Minibinder mutations against a replication protein A OB-fold domain

The starting design is a 94-residue helical minibinder that rests helices 1 and 4 against its target, the replication protein A 70 kDa DNA-binding subunit B/D first OB fold domain-containing protein from Trifolieae. All structures here are computed, so every effect on binding is a prediction rather than a measurement.

Target, possibly one domain of the protein: MAGRFDFLCDAVPGRTSWRFKVRVSRIWEVTGYMRADQVNAVEMVLLDSKGGKIQATLRKQLLYLFQRMLEEELVYVMSFFTVTPSSGAYRSTHHPYKLVFQMKTRIELCESPEIPRYGLSLSTIAEISAVRG

Starting binder: NEEEEEEEDRDRILDFMDEVFDLIDENPDDRALRRLLAQTRRAYRRARRQLRSPRMRRRFDRLFNQFERNARRAPSAGEFEDAMIQFAKDFMRQ

Folding the sequences together gives this model.
Amino acid sequence: MAGRFDFLCDAVPGRTSWRFKVRVSRIWEVTGYMRADQVNAVEMVLLDSKGGKIQATLRKQLLYLFQRMLEEELVYVMSFFTVTPSSGAYRSTHHPYKLVFQMKTRIELCESPEIPRYGLSLSTIAEISAVRG
Amino acid sequence: NEEEEEEEDRDRILDFMDEVFDLIDENPDDRALRRLLAQTRRAYRRARRQLRSPRMRRRFDRLFNQFERNARRAPSAGEFEDAMIQFAKDFMRQ
């Protein structure tokens, strides 16, 4: 049971017991429509070893639990999410769903050397674009 | 065993918190605070019935009573939310 990871491409609504190994490729704060000077959510794009990408939302009420643990370019094992349709006006990924953090969501910094560290994805994208050019 | 029961009860209390945060997000109007509190009490009773560990039940009750005292005095939905956030902080610290 330990050691197996799900892939982001398989994420579907109804199941919450997911276990992903992911890099936080982008992370940003979103202000509320009514309270533009207050953080309403943290949004992020997660990337897995198969190159799958998914958007994840950390809502205001849970910021104090998770926000300080999350840094761009770091790799985590993340488990227990609600999966919902991705229907926002500005989508950050092509995935039809997104992940929503819950109180029982667990995130653990992954120190495994198998996962790329800061900056790798930008260089890889440039190399792929040049070849396919 | 007792450790597994307490971990399951922990998850049930975390689910309770997620439910209340959803209720708060759905009821932003300050005039709905009494309804919000009533809905929160119902969620608390439902979650409490599912707890298997007496230790976890006592802990849940203690923290919920503290929450309820603060929530009754909340003049706004934001302060009601702050009371639930404090409940969550206190629970996670223990």
């Amino acid at each position: 049971m330990a050691g197996r990871f799900d892939f982001l491409c398989d994420a579907v609504p109804g199941r919450t017991s997911w276990r992903f190994k992911v890099r936080v490729s982008r992370i940003w704060e979103v202000t509320g429509y009514m309270r533009a000077d207050q953080v309403n959510a943290v949004e992020m794009v997660l990337l897995d070893s198969k190159g799958g990408k998914i958007q994840a939302t950390l809502r205001k009420q849970l910021l104090y639990l998770f926000q300080r643990m999350l840094e761009e370019e770091l790799v985590y094992v993340m488990s227990f999410f609600t999966v919902t349709p991705s229907s926002g006006a500005y989508r950050s990924t092509h995935h039809p769903y997104k992940l929503v953090f819950q109180m029982k969501t667990r995130i653990e910094l992954c120190e495994s050397p198998e996962i790329p560290r800061y900056g790798l994805s930008l260089s890889t994208i440039a190399e792929i674009s040049a070849v396919r050019g | 065993n007792e450790e597994e029961e307490e971990e399951e009860d922990r998850d049930r209390i975390l689910d309770f918190m997620d439910e209340v945060f959803d209720l708060i997000d759905e009821n932003p109007d300050d005039r709905a605070l009494r309804r919000l509190l009533a809905q929160t009490r119902r969620a608390y009773r439902r979650a409490r019935r599912q707890l298997r560990s007496p230790r976890m039940r006592r802990r849940f009750d203690r923290l919920f009573n503290q929450f309820e005292r603060n929530a009754r005095r909340a003049p706004s939905a934001g302060e009601f939310e702050d009371a639930m956030i404090q409940f969550a902080k206190d629970f996670m610290r223990q």

Binder residues Leu14, Met17, Phe21 and Ala88 gather around Met103 in a target loop, while Ile85 and Lys89 lie against target Tyr64. Salt bridges join binder Asp15 to target Lys104, binder Asp18 and Asp22 to target Arg59, and binder Glu81 to target Lys60. Every mutation is made in the binder, and the parent is the best design so far.

1. The mutation is p.Asp18His, in helix 1. Asp18 pairs with target Arg59, touches Gln102 and Met103, and hydrogen-bonds to the Met103 backbone. The variant is expected to bind more weakly than the parent. It has no reliable placement on the target; the ring may fit poorly where the short carboxylate sits.

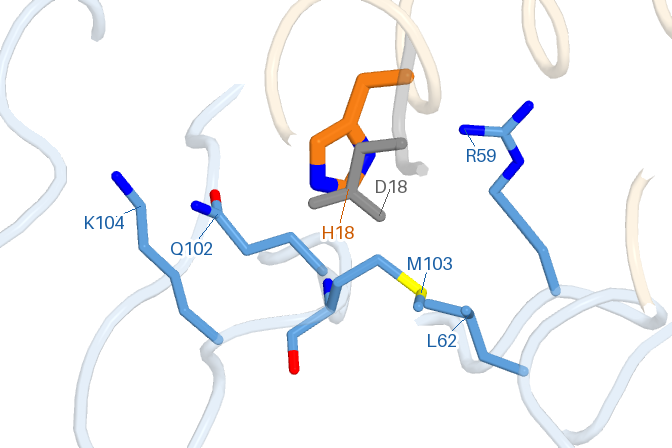
Close-up of p.Asp18His, with the old side chain gray, the new one orange, and target residues including Arg59, Gln102 and Met103 blue. Dashes in these pictures mark polar contacts in a single prediction; the discussion ignores those that don't recur across predictions.

2. With p.Asp18Asn, an amide replaces the acid linking target Arg59 and Met103. Next to the parent, the variant is predicted to bind about equally well. Asn18 loses the salt bridge but keeps the loop contacts and backbone hydrogen bond, suggesting that these matter more than charge. The parent keeps Asp18.

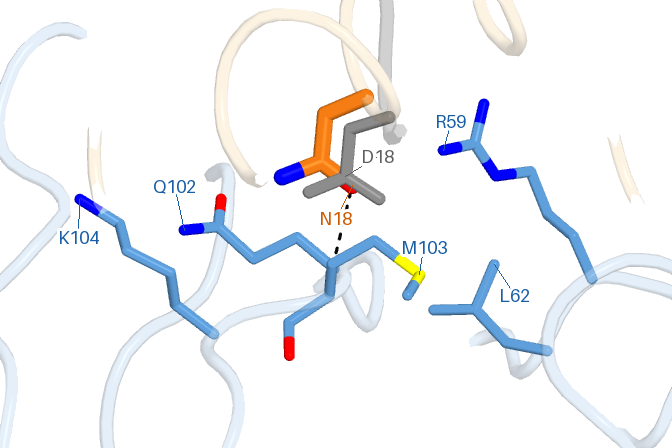
Mutation p.Asp18Asn beside target Arg59, Gln102 and Met103.

3. This design combines p.Asp15Glu and p.Glu81Leu. Asp15 in helix 1 pairs with target Lys104; Glu81 in helix 4 pairs with target Lys60 and hydrogen-bonds to Gln61. Predicted effect on binding: neutral. The bound arrangement is uncertain, so contacts cannot explain why losing the acid at 81 is tolerated here. Neither mutation is kept.

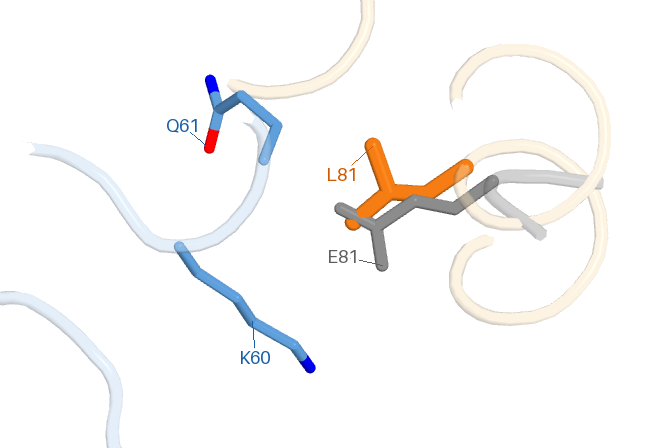
Mutation p.Glu81Leu beside target Lys60 and Gln61.

4. Mutation p.Gly78Asp adds an acid in helix 4, where glycine has no lasting target contact. Modeled standing against the parent: about level. No new interaction can be established, and the parent stays.

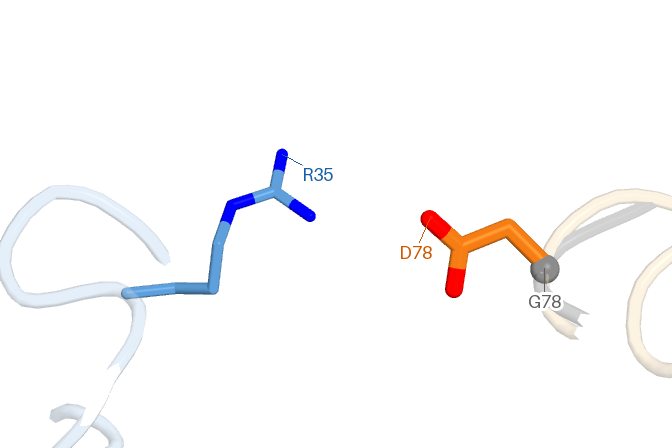
Mutation p.Gly78Asp, overlaid on the earlier design's pose, with target Arg35.

5. Mutations p.Asp18Thr and p.Ala88Gly alter two residues that touch target Met103, from helices 1 and 4 respectively. Computed affinity declines relative to the parent. The new contacts are unresolved. Branched threonine may fit the loop poorly, or glycine may loosen helix 4 and its packing; the two effects cannot be separated.

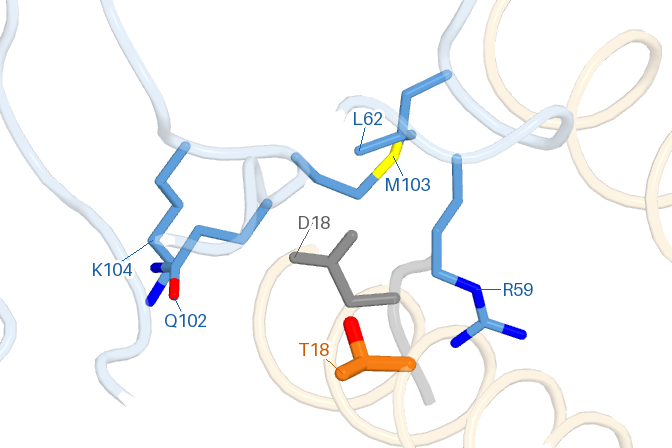
Mutation p.Asp18Thr with target Arg59, Gln102 and Met103.

6. Two changes are made, p.Asp25Leu in helix 1 and p.Glu81His. Both original acids hydrogen-bond to target Gln61, and Glu81 also pairs with target Lys60. The predicted outcome for binding is a decline. No dependable complex emerges, though disturbing both polar partners of Gln61 is a plausible cause.

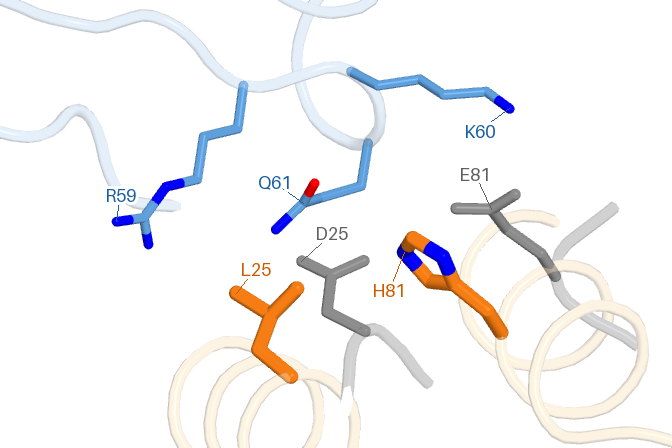
Mutations p.Asp25Leu and p.Glu81His with target Arg59, Lys60 and Gln61.

7. This design carries p.Leu14Asp and p.Asp18Glu, both in helix 1. Leu14 lies against target Met103 and Lys104, and Asp18 bonds to the backbone of that loop. Weaker binding than the parent's is expected. The geometry is unsettled, but a charge beside methionine could spoil hydrophobic packing, and the longer acid could overshoot the backbone.

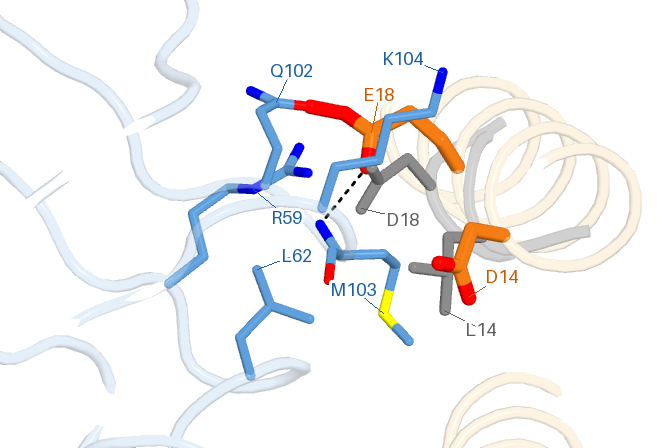
Mutations p.Leu14Asp and p.Asp18Glu with target Arg59, Met103 and Lys104.

8. Mutations p.Glu81Thr and p.Lys89Trp both fall in helix 4, where Glu81 meets target Lys60 and Gln61, and Lys89 rests on target Tyr64. Next to the parent, the variant is modeled to bind worse. Its placement is uncertain; lost polar contacts, crowding by tryptophan, or both could be responsible.

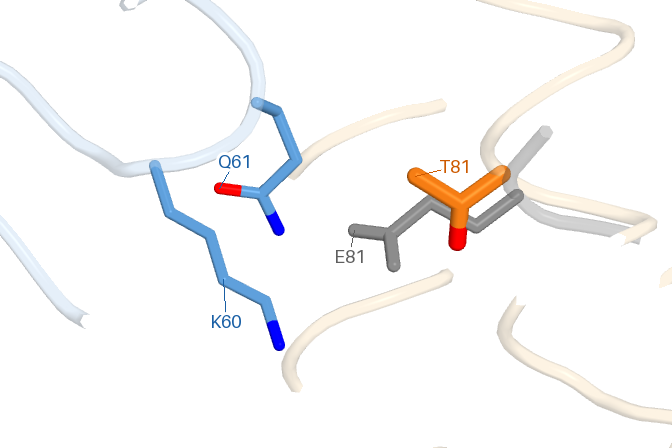
Mutation p.Glu81Thr beside target Lys60 and Gln61.

9. Mutation p.Asp25Lys reverses the charge of a residue that hydrogen-bonds to target Gln61. Predicted effect on binding: unfavorable. Contacts cannot be assigned, but a long, positive side chain probably suits the neighborhood of target Arg59 and Lys60 poorly.

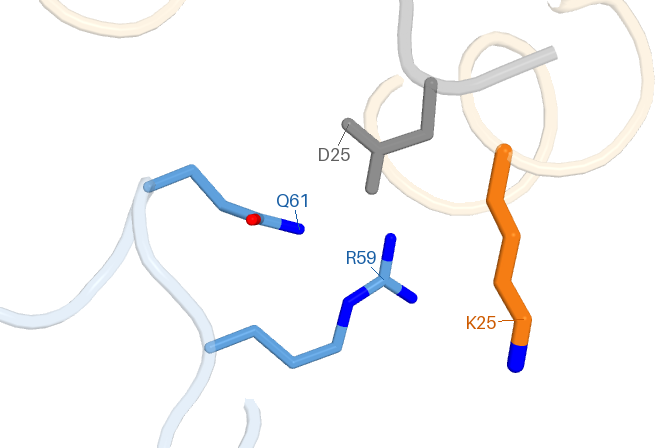
Mutation p.Asp25Lys beside target Arg59 and Gln61.

10. Mutation p.Asp18Tyr puts an aromatic ring where aspartate meets target Arg59, Gln102 and Met103. In the predictions, it underperforms the parent. There is no trustworthy bound structure; as with histidine, the ring may be too bulky to preserve the backbone hydrogen bond.

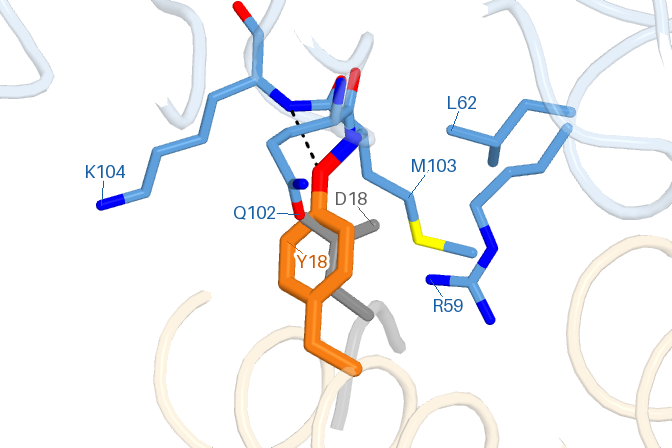
Mutation p.Asp18Tyr with target Arg59, Gln102 and Met103.

11. Mutation p.Asp18Ile makes the same partner of target Arg59 and Met103 hydrophobic. Computed affinity falls below the parent's. The interface is unresolved, but isoleucine's side chain can form neither the salt bridge nor the hydrogen bond, which likely contributes. The starting design is still the parent.

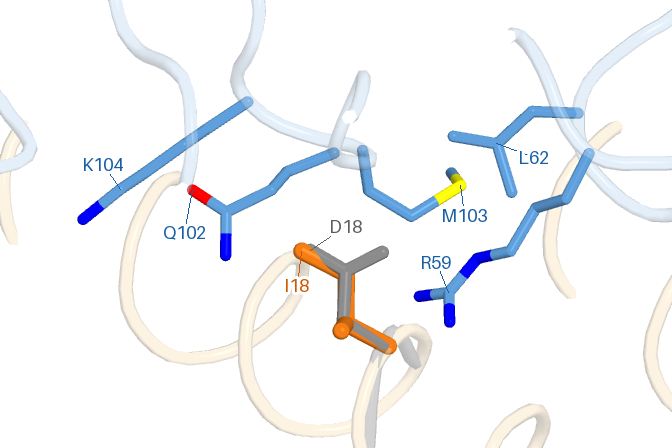
Mutation p.Asp18Ile, overlaid on the earlier design's pose, with target Arg59, Gln102 and Met103.

12. The change is p.Asp25Asn, at a residue hydrogen-bonded to target Gln61. The predicted outcome for binding is an improvement. Asn25 keeps that bond, so the contacts alone do not explain the gain. A short amide, able both to donate and to accept hydrogen bonds, may simply suit glutamine better. This design becomes the parent.

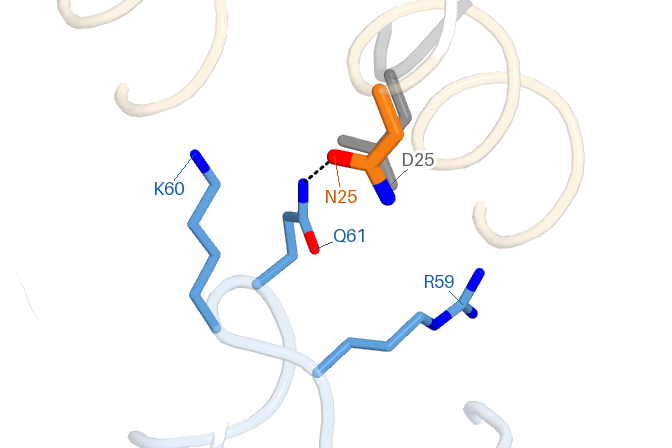
Mutation p.Asp25Asn with target Arg59, Lys60 and Gln61.

13. The mutation is p.Glu81Phe. In this parent, Glu81 touches and hydrogen-bonds to target Gln61, without a steady salt bridge to Lys60. The variant is expected to bind far more weakly than the parent. It cannot be placed reliably. A rigid ring may fit this polar spot badly; lost polarity alone is an incomplete explanation, since leucine is tolerated alongside p.Asp15Glu in design 3.

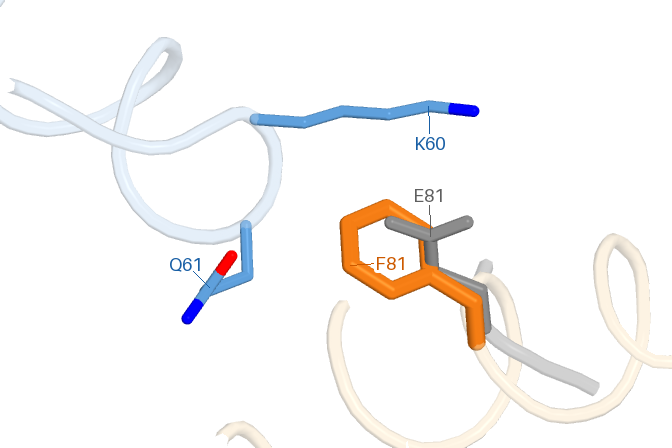
Mutation p.Glu81Phe beside target Lys60 and Gln61.

14. This design combines p.Leu23Ile in helix 1 with p.Arg57Ile in helix 3. Neither original residue has a persistent target contact. Next to the parent, the variant is predicted to bind better. Neither isoleucine engages the target steadily, so the contacts offer no explanation, although an indirect effect on the helical bundle is possible. Both mutations join Asn25 in the parent, with neither credited alone.

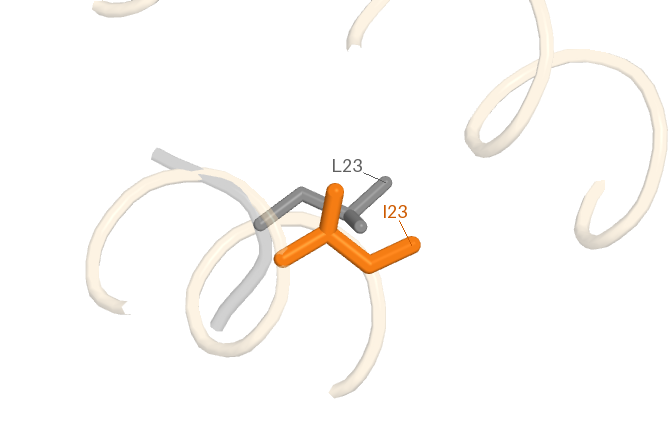
Mutation p.Leu23Ile, with no target residue near enough to draw.

15. Mutation p.Glu81Asp shortens the acid by one methylene. In the current parent, Glu81 pairs with target Lys60 and both touches and hydrogen-bonds to Gln61. Predicted effect on binding: strongly favorable. Asp81 makes the same contacts, so the reason is not evident from them. The shorter side chain may hold them with better geometry or less loss of flexibility. Asp81 is carried forward.

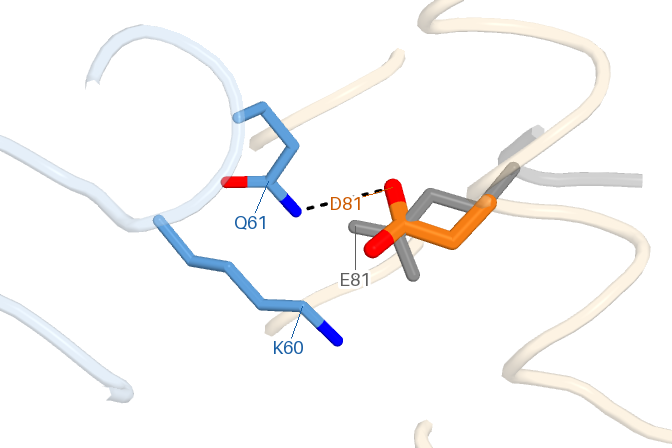
Mutation p.Glu81Asp beside target Lys60 and Gln61.

16. Mutation p.Asp81Thr replaces the carboxylate that engages target Lys60 and Gln61 with a branched, hydroxyl-bearing side chain. Modeled standing against the parent: far below it. The new contacts are uncertain, but threonine probably cannot reproduce aspartate's combination of shape and charge, so shortness alone seems insufficient. Asp81 stays.

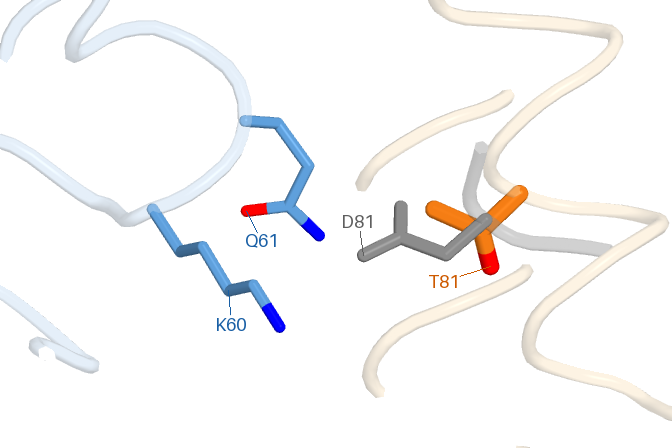
Mutation p.Asp81Thr beside target Lys60 and Gln61.

The best overall is design 15, carrying p.Leu23Ile, p.Asp25Asn, p.Arg57Ile and p.Glu81Asp. It is predicted to bind far better than the starting design, and its interface is modeled with confidence.

Final binder: NEEEEEEEDRDRILDFMDEVFDIINENPDDRALRRLLAQTRRAYRRARRQLRSPRMIRRFDRLFNQFERNARRAPSAGEFDDAMIQFAKDFMRQ

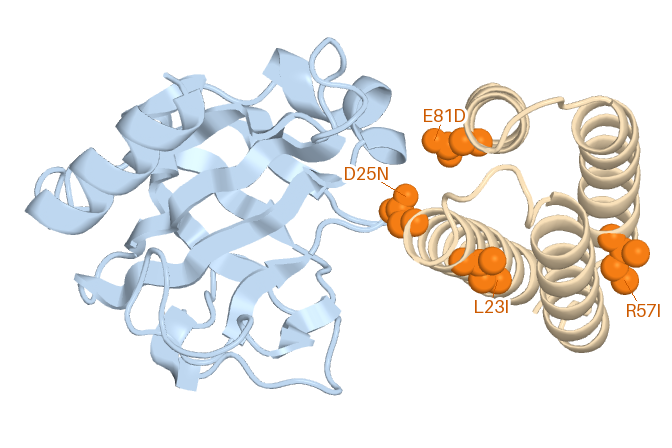
The whole final complex, with the target pale blue, the binder pale orange, and side chains that differ from the start as orange spheres.

For this target, the predictions favor a hydrophobic patch edged by short polar side chains. In the final model, binder Leu14, Met17, Phe21 and Met92 surround target Met103, and binder Ile85 and Lys89 rest on target Tyr64. Binder Asp15 and Asp22 pair with target Lys104 and Arg59, respectively. None of these positions is varied alone, so their roles rest mainly on the modeled structure.

The clearest preferences are at binder positions 18, 25 and 81. Position 18 favors aspartate or asparagine, either of which reaches the target Met103 backbone. Position 25 favors asparagine facing target Gln61, and position 81 strongly favors aspartate against target Lys60 and Gln61. Away from the interface, binder Ile23 and Ile57 are favored as a pair. The predictions argue against rings or isoleucine at 18, lysine at 25, and phenylalanine or threonine at 81.